# Designing a minibinder against a DUF3575 protein

The target was a DUF3575 domain-containing protein from Bacteroidales. Its binding site was a broad surface of strands, rich in aromatic and aliphatic side chains, together with loops and short helical segments.

Target sequence: MKKVLFLFLLLAGMTNVYGQKFAVKSNLLYDATATINLGVEMGLSKKWTLDLSGNYNGWKFGDDMRWKHWMVQPEARYWLCEKFNGHFLGVHAHYADYNVGGIKFLSKNMENYRYQGNLYGAGLSYGYQWLLSNRWSMEAVIGIGWAHLDYDKYPCASCGTVQKSETKDYFGVTKAALSIIYFIK

The starting binder had 66 residues and four helices: DDDEFLRALGLDPNNPQGREAIRAAKAFVRALAEIVKEELKKGGPDDEVQIMLLMHSPASVVAAAN

Modelled complex:
């Protein structure tokens, strides 16, 4: 008990000494597609922050389109100058569940098939934050990395019979965010 | 309208920091949409690529499709 209390007091003191802030975020890229999303970010030291973001979309559009997913994406960030200002580099992890299909603007495969499964992985990020005022900031982030996908492939958007089950490894973009940030304190 | 966006945040529309951020944000969205468009044009249909793009940048996918 004393060790846990001591650790809590150290963490609280570190946040006070470095003027630690707690921020909430909304990613405009998700907002533009009516994807519910929320991010929180907390200062850990002068140059380190911890970011946790999540999103959820449960839309079923029309008779044959499904766009259902949720994802969580924790990230540790190192800032080149000081936290919440300018350039940063990060390491993130991600996990998602999805059920998507019947989406004709993306490709013929996505229009004709449905994919239900999960993914997980990790990546590296680079981003920049603009300080707009005492309370508001804007950030842009892009990340590249790896994901392992495990899904069932269905022959149509509303079919209940699995055509094929696959696992895949993906390397490429694993994070993209353009967020409006509000600092609570 | 960029001026109205800045005013909604309580900022002076002539604030150089705010206007720089808006310019950079627009450039970022355009660059991201081009990256997505190029990924969608490459080779045959890669199912995992399409899933990952939907999960990470759905607005850029919609923009690239147009």

Every structure and binding outcome here was computed rather than measured. Each step added mutations to the best design so far, called the reference.

1. F28N and L54F were predicted to make the binder stick far less tightly. F28 in helix 2 had rested on target A140, V141 and L178, while L54 in helix 3 sat among target W67, V100, I103, L106 and M110. The variant could not be placed reliably, so lost hydrophobic contact at 28 and crowding at 54 were only possible explanations. The starting design remained the reference.

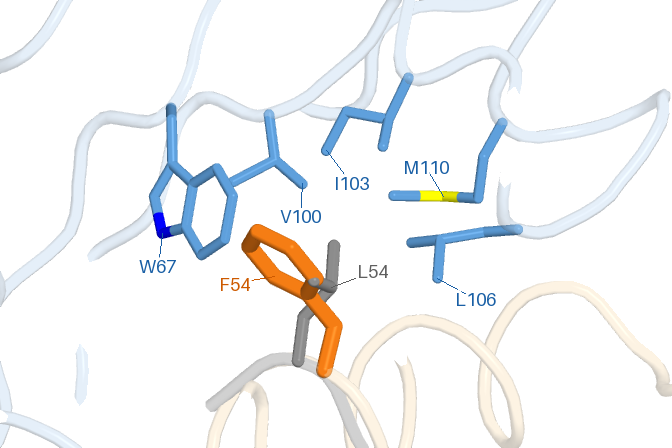
L54F, with the old side chain in gray, the new one in orange, and target W67, V100, I103, L106 and M110 in blue. In every panel, a dashed line is a polar contact in that particular model; the text counts only contacts that most of the models share.

2. The A21M and P45L variant bound about equally well in the prediction. In helix 2, methionine kept alanine's contact with target W130 and also reached L132 and M138. The binder's loop proline had only grazed target N109, and leucine found no steady partner. The added hydrophobic contact brought no clear net gain, and neither mutation was kept.

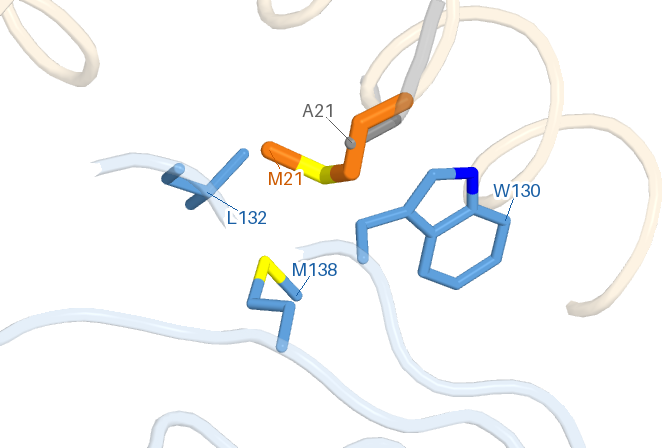
A21M beside target W130, L132 and M138.

3. For L32Y, L40M and M55A, the predicted effect on binding was unfavorable. M55 in helix 3 had lain against target H69 and Y98, with a backbone hydrogen bond to Y30. Alanine lost those interactions, and the binder shifted. That loss may have outweighed Y32's new contact with target I142, while M40 simply stayed on target L106. All three were dropped.

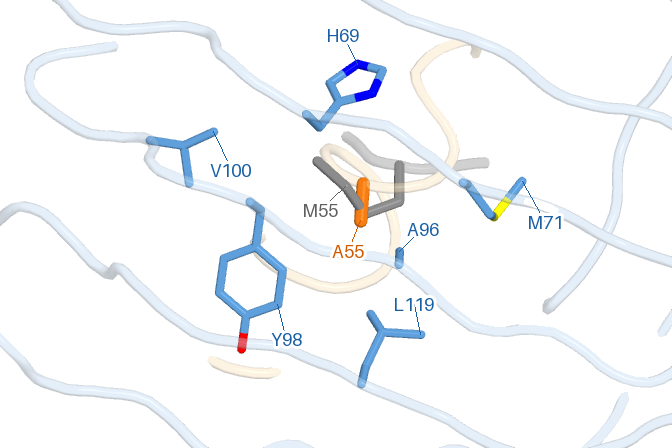
M55A near target H69, M71 and Y98.

4. Judged against the reference, P45D and H56F conferred essentially no change in predicted binding. D45 formed a backbone hydrogen bond with target N109, and F56 in helix 3 leaned on target T174 as histidine had. One flat ring could apparently stand in for another here. The reference stayed as it was.

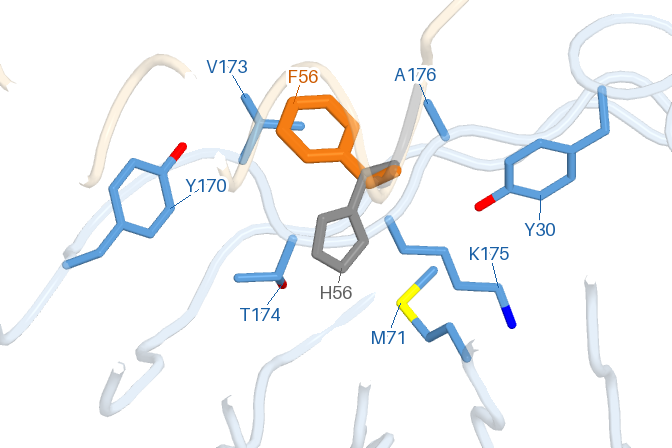
H56F near target M71, V173, T174 and K175.

5. The A25I, V29M and V62Q substitutions reduced predicted affinity. In helix 2, A25 had touched target L178, and V29 had brushed target L29 and L178. V62 in helix 4 had met target F105. Extra bulk on helix 2 or a polar amide beside that ring might have fitted poorly, but no dependable binding arrangement emerged to confirm either. The set was discarded.

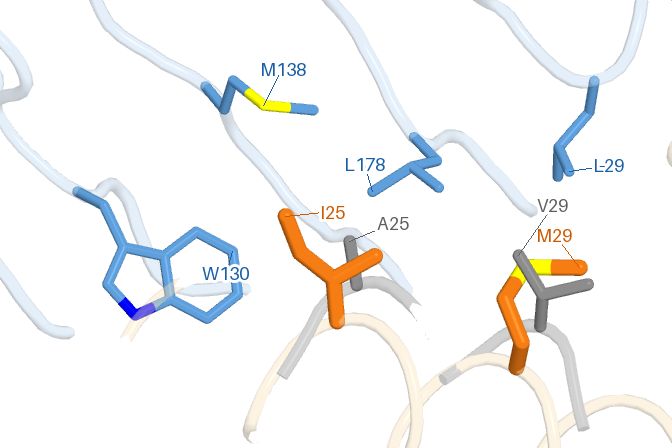
A25I and V29M near target L29, W130, M138 and L178.

6. Put simply, F28I and M52F loosened the predicted binding. F28 had covered target A140, V141 and L178, and M52 in helix 3 had nestled among target L119, A147, L149, Y170 and T174. Both replacements were hydrophobic, suggesting that shape mattered too, though the variant's placement was too uncertain to show how. Neither was retained.

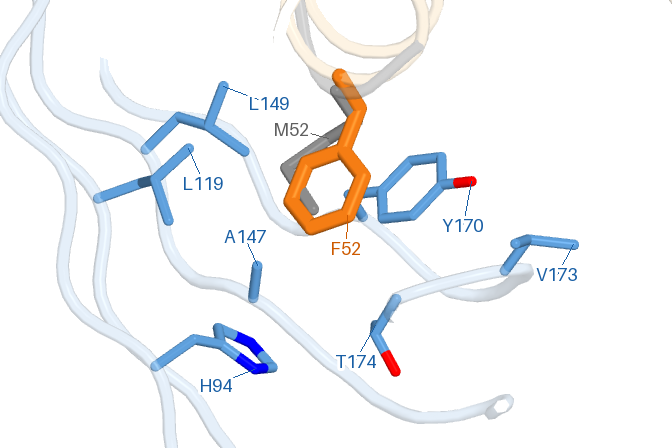
M52F among target L119, A147, L149 and Y170.

7. The S57A and A65S variant was predicted to bind better and became the reference. Loop residue 57 went from grazing target L29 and A176 to grazing only A176, while residue 65 in helix 4 stayed against target F105. Elsewhere, binder E39 gained a hydrogen bond to target Y170, L9 replaced F5 against target I180, and L54 lost target V100 and M110. The contacts at the mutated positions did not explain the gain.

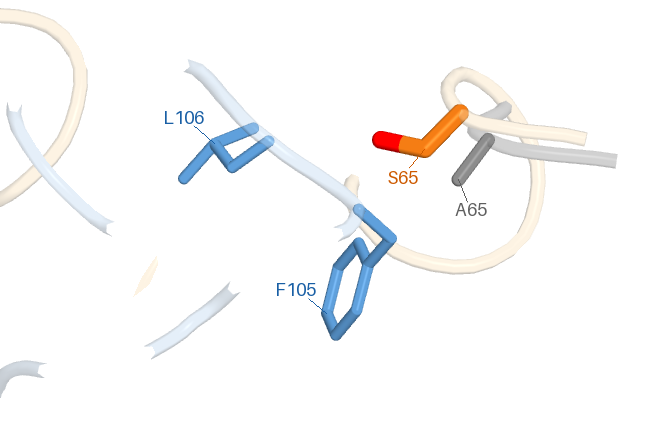
A65S beside target F105 and L106.

8. M52F and H56Q had an unfavorable computed effect on binding and were not kept. Phenylalanine gained target H94 and T174 but lost L149. H56 had contacted target M71 and T174 and hydrogen-bonded to the latter's backbone; glutamine left M71 and bonded to the V173 and K175 backbones instead. Binder E39's bond to target Y170 also vanished. A rigid ring at 52 may have fitted less well than flexible methionine.

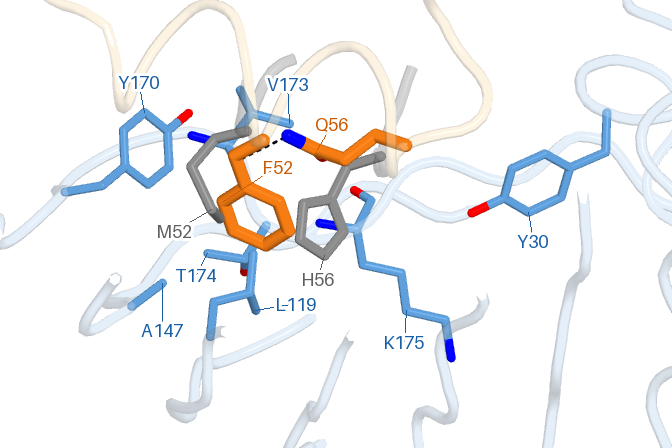
M52F and H56Q near target L119, Y170, V173, T174 and K175.

9. Compared with the reference, M52Q and M55F diminished predicted binding. Glutamine kept target Y170 but gave up L119, A147 and L149, a nonpolar patch poorly suited to an amide. F55 preserved methionine's contacts and added target V100. The loss at 52 therefore looked the likelier cause, although the two were not tested separately. Both were dropped.

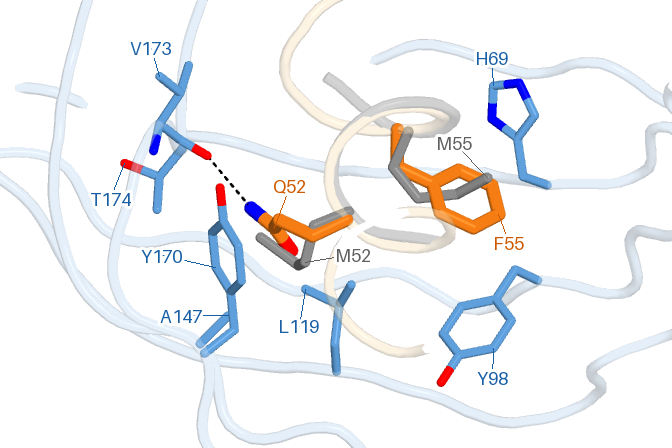
M55F and M52Q near target H69, Y98, L119 and Y170.

10. The A21G and P45V substitutions lowered modelled affinity, leaving the reference unchanged. Glycine traded alanine's packing against target W130 for a backbone hydrogen bond to it, and valine reached target S107. Losing the methyl group, or placing flexible glycine at this point in helix 2, may have cost more than the new contacts supplied.

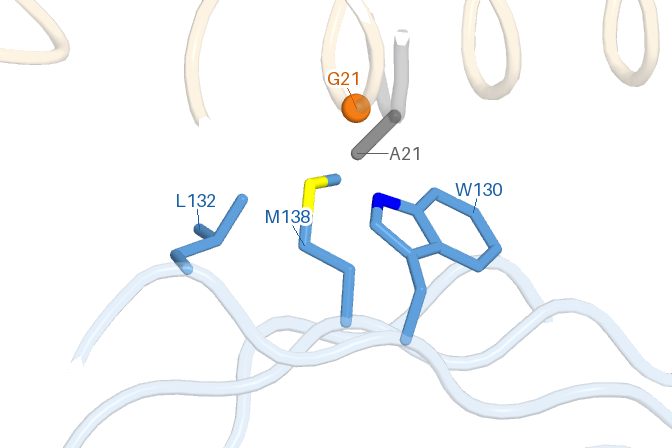
A21G beside target W130, L132 and M138.

11. E39Q and P45D were predicted to make the binder stick more tightly, and both joined the reference. In helix 2, glutamine kept glutamate's hydrogen bond to target Y170, settled against that residue and added a bond to the target V173 backbone. Unlike a charged carboxylate, an amide can donate a hydrogen bond to a backbone carbonyl, a plausible source of the gain. D45 only skimmed target N109, as proline had, but could also have contributed.

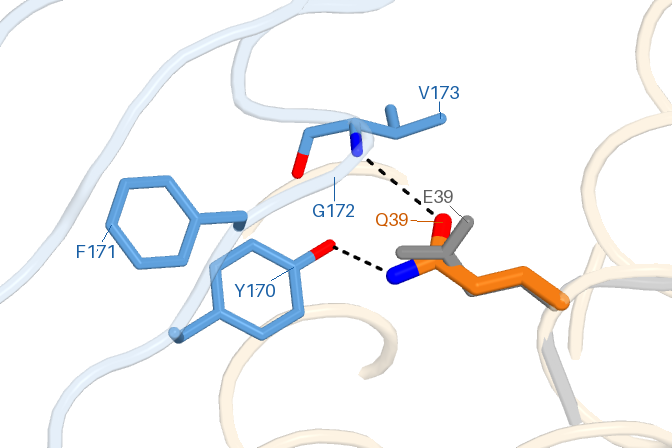
E39Q beside target Y170, F171, G172 and V173.

12. The F28M, M55V and H56K variant was expected to bind far worse and was set aside. M28 kept target A140 and reached W130 but lost V141 and L178, perhaps for want of a broad ring. V55 added target M71, while K56 left target H94 and hydrogen-bonded to Q73. Binder L40, M52 and P58 also lost contacts, suggesting a disturbance spread across the interface.

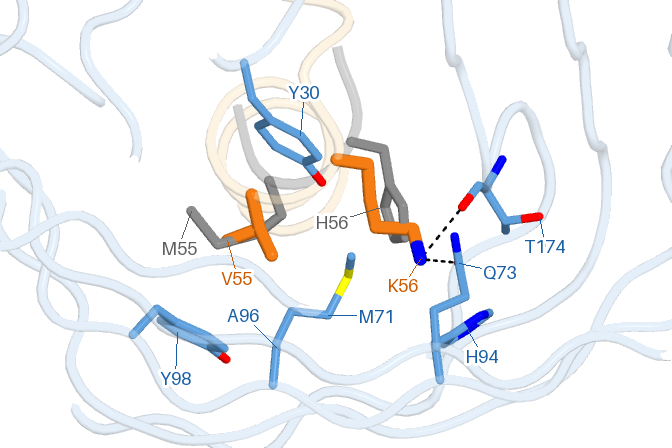
H56K and M55V near target Y30, M71, Q73, Y98 and T174.

13. For I51Y and M52W, the predicted effect on binding was strongly unfavorable. I51 in helix 3 had fitted among target Y98, Y115, L149 and Y151; tyrosine left that cluster for target V100 and M110. W52 exchanged target L149 for H94 and T174, and binder Q39 lost its hold on target Y170 and V173. The two adjacent rings were probably too bulky, and neither was kept.

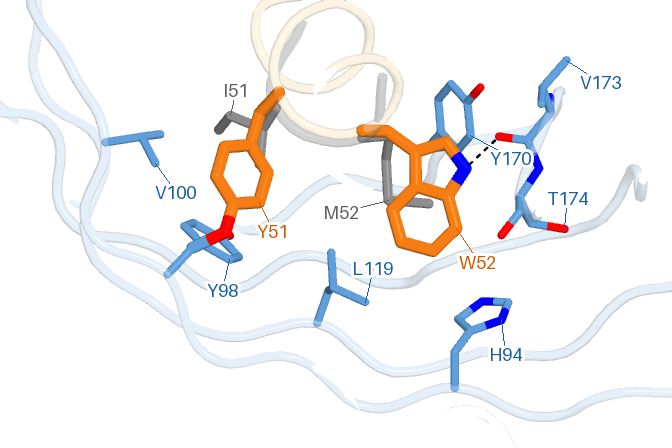
M52W and I51Y near target H94, Y98, V100, L119 and Y170.

14. Judged against the reference, A24G, V62I and A64V improved predicted binding, and all three were carried forward. The longer isoleucine in helix 4 kept target F105 and also reached W67, spanning two aromatic side chains. G24 in helix 2 gave up most of alanine's contact with target W130, and position 64 had no steady target partner before or after. I62 offered the clearest explanation, though it was not tested alone.

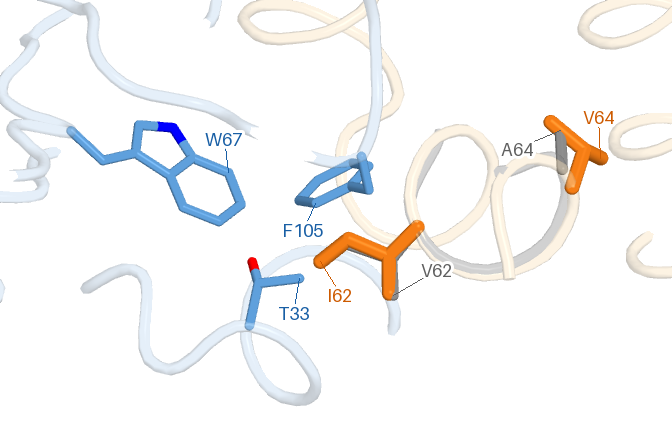
V62I and A64V with target T33, W67 and F105.

15. The L32W, Q50V and H56M substitutions sharply reduced predicted affinity and were rejected. W32 extended from target A176 to I142 and V173. In helix 3, V50 still touched target L106 and M110 but lost glutamine's hydrogen bond to S107. M56 lost histidine's bond to the target T174 backbone and traded M71 and H94 for V173 and K175. Extra nonpolar contact apparently could not offset the lost bonds or possible crowding by tryptophan.

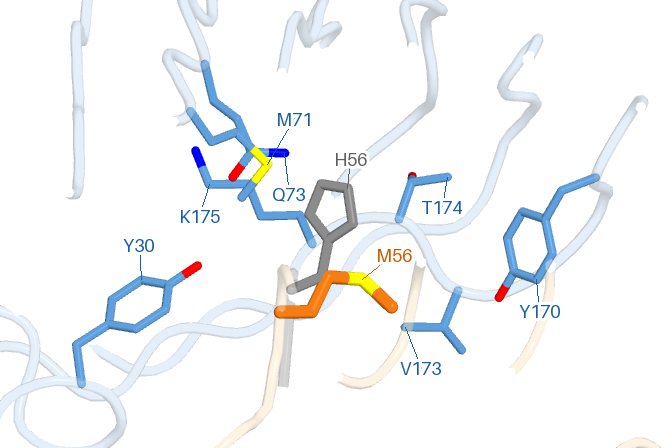
H56M near target M71, V173, T174 and K175.

16. L40I and V49A made the binder stick less tightly in the prediction, so the reference stood. L40 in helix 2 had reached target L106, whereas isoleucine, which branches nearer the backbone, made no steady contact. A49 in helix 3 still touched target Y170. Binder I35 lost target I142 and Q39 lost its bond to target V173, hinting that helix 2 sat less snugly.

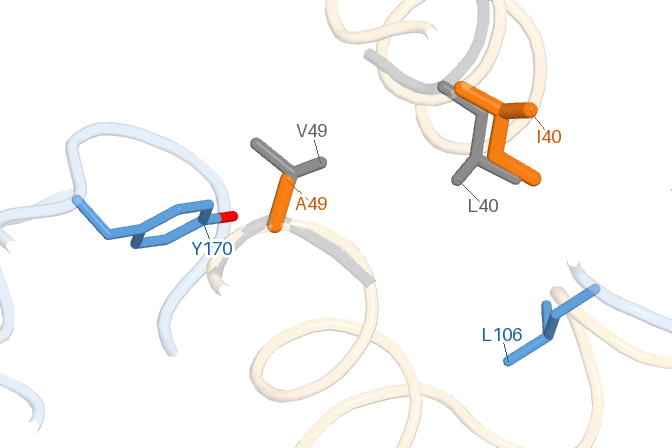
V49A and L40I beside target L106 and Y170.

The best design came from step 14 and carried A24G, E39Q, P45D, S57A, V62I, A64V and A65S. It was predicted to bind far better than the start, with a confidently modelled interface.

Final sequence: DDDEFLRALGLDPNNPQGREAIRGAKAFVRALAEIVKEQLKKGGDDDEVQIMLLMHAPASVIAVSN

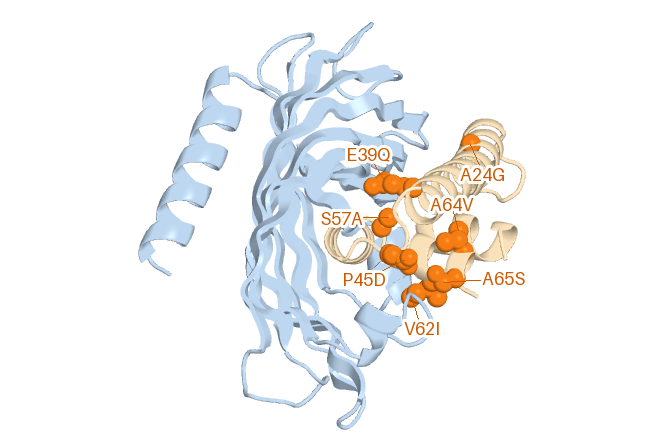
The final complex, with the target in pale blue, the binder in pale orange and side chains that differ from the start as orange spheres.

For this target, the predictions favored a binder whose helix 3 placed medium-sized hydrophobic side chains among target aromatics: I51 by Y98 and Y115, M52 by Y170, L54 by W67, and M55 by H69 and Y98. Helix 2 supplied the F28 ring over target A140 and L178, and L40 against target L106. In helix 4, aliphatic I62 bridged target W67 and F105. The favored polar contacts were Q39 with target Y170 and V173, Q50 with target S107, H56 with the target T174 backbone, and a salt bridge from the never-mutated D47 to target K153.

Because mutations always came in groups, the cautions remained inferences. The predictions argued against replacing F28, M52, M55 or L40, putting large rings at 32, 51 or 54, or removing the hydrogen-bonding side chain at 50. They favored preserving that core and making modest changes around it.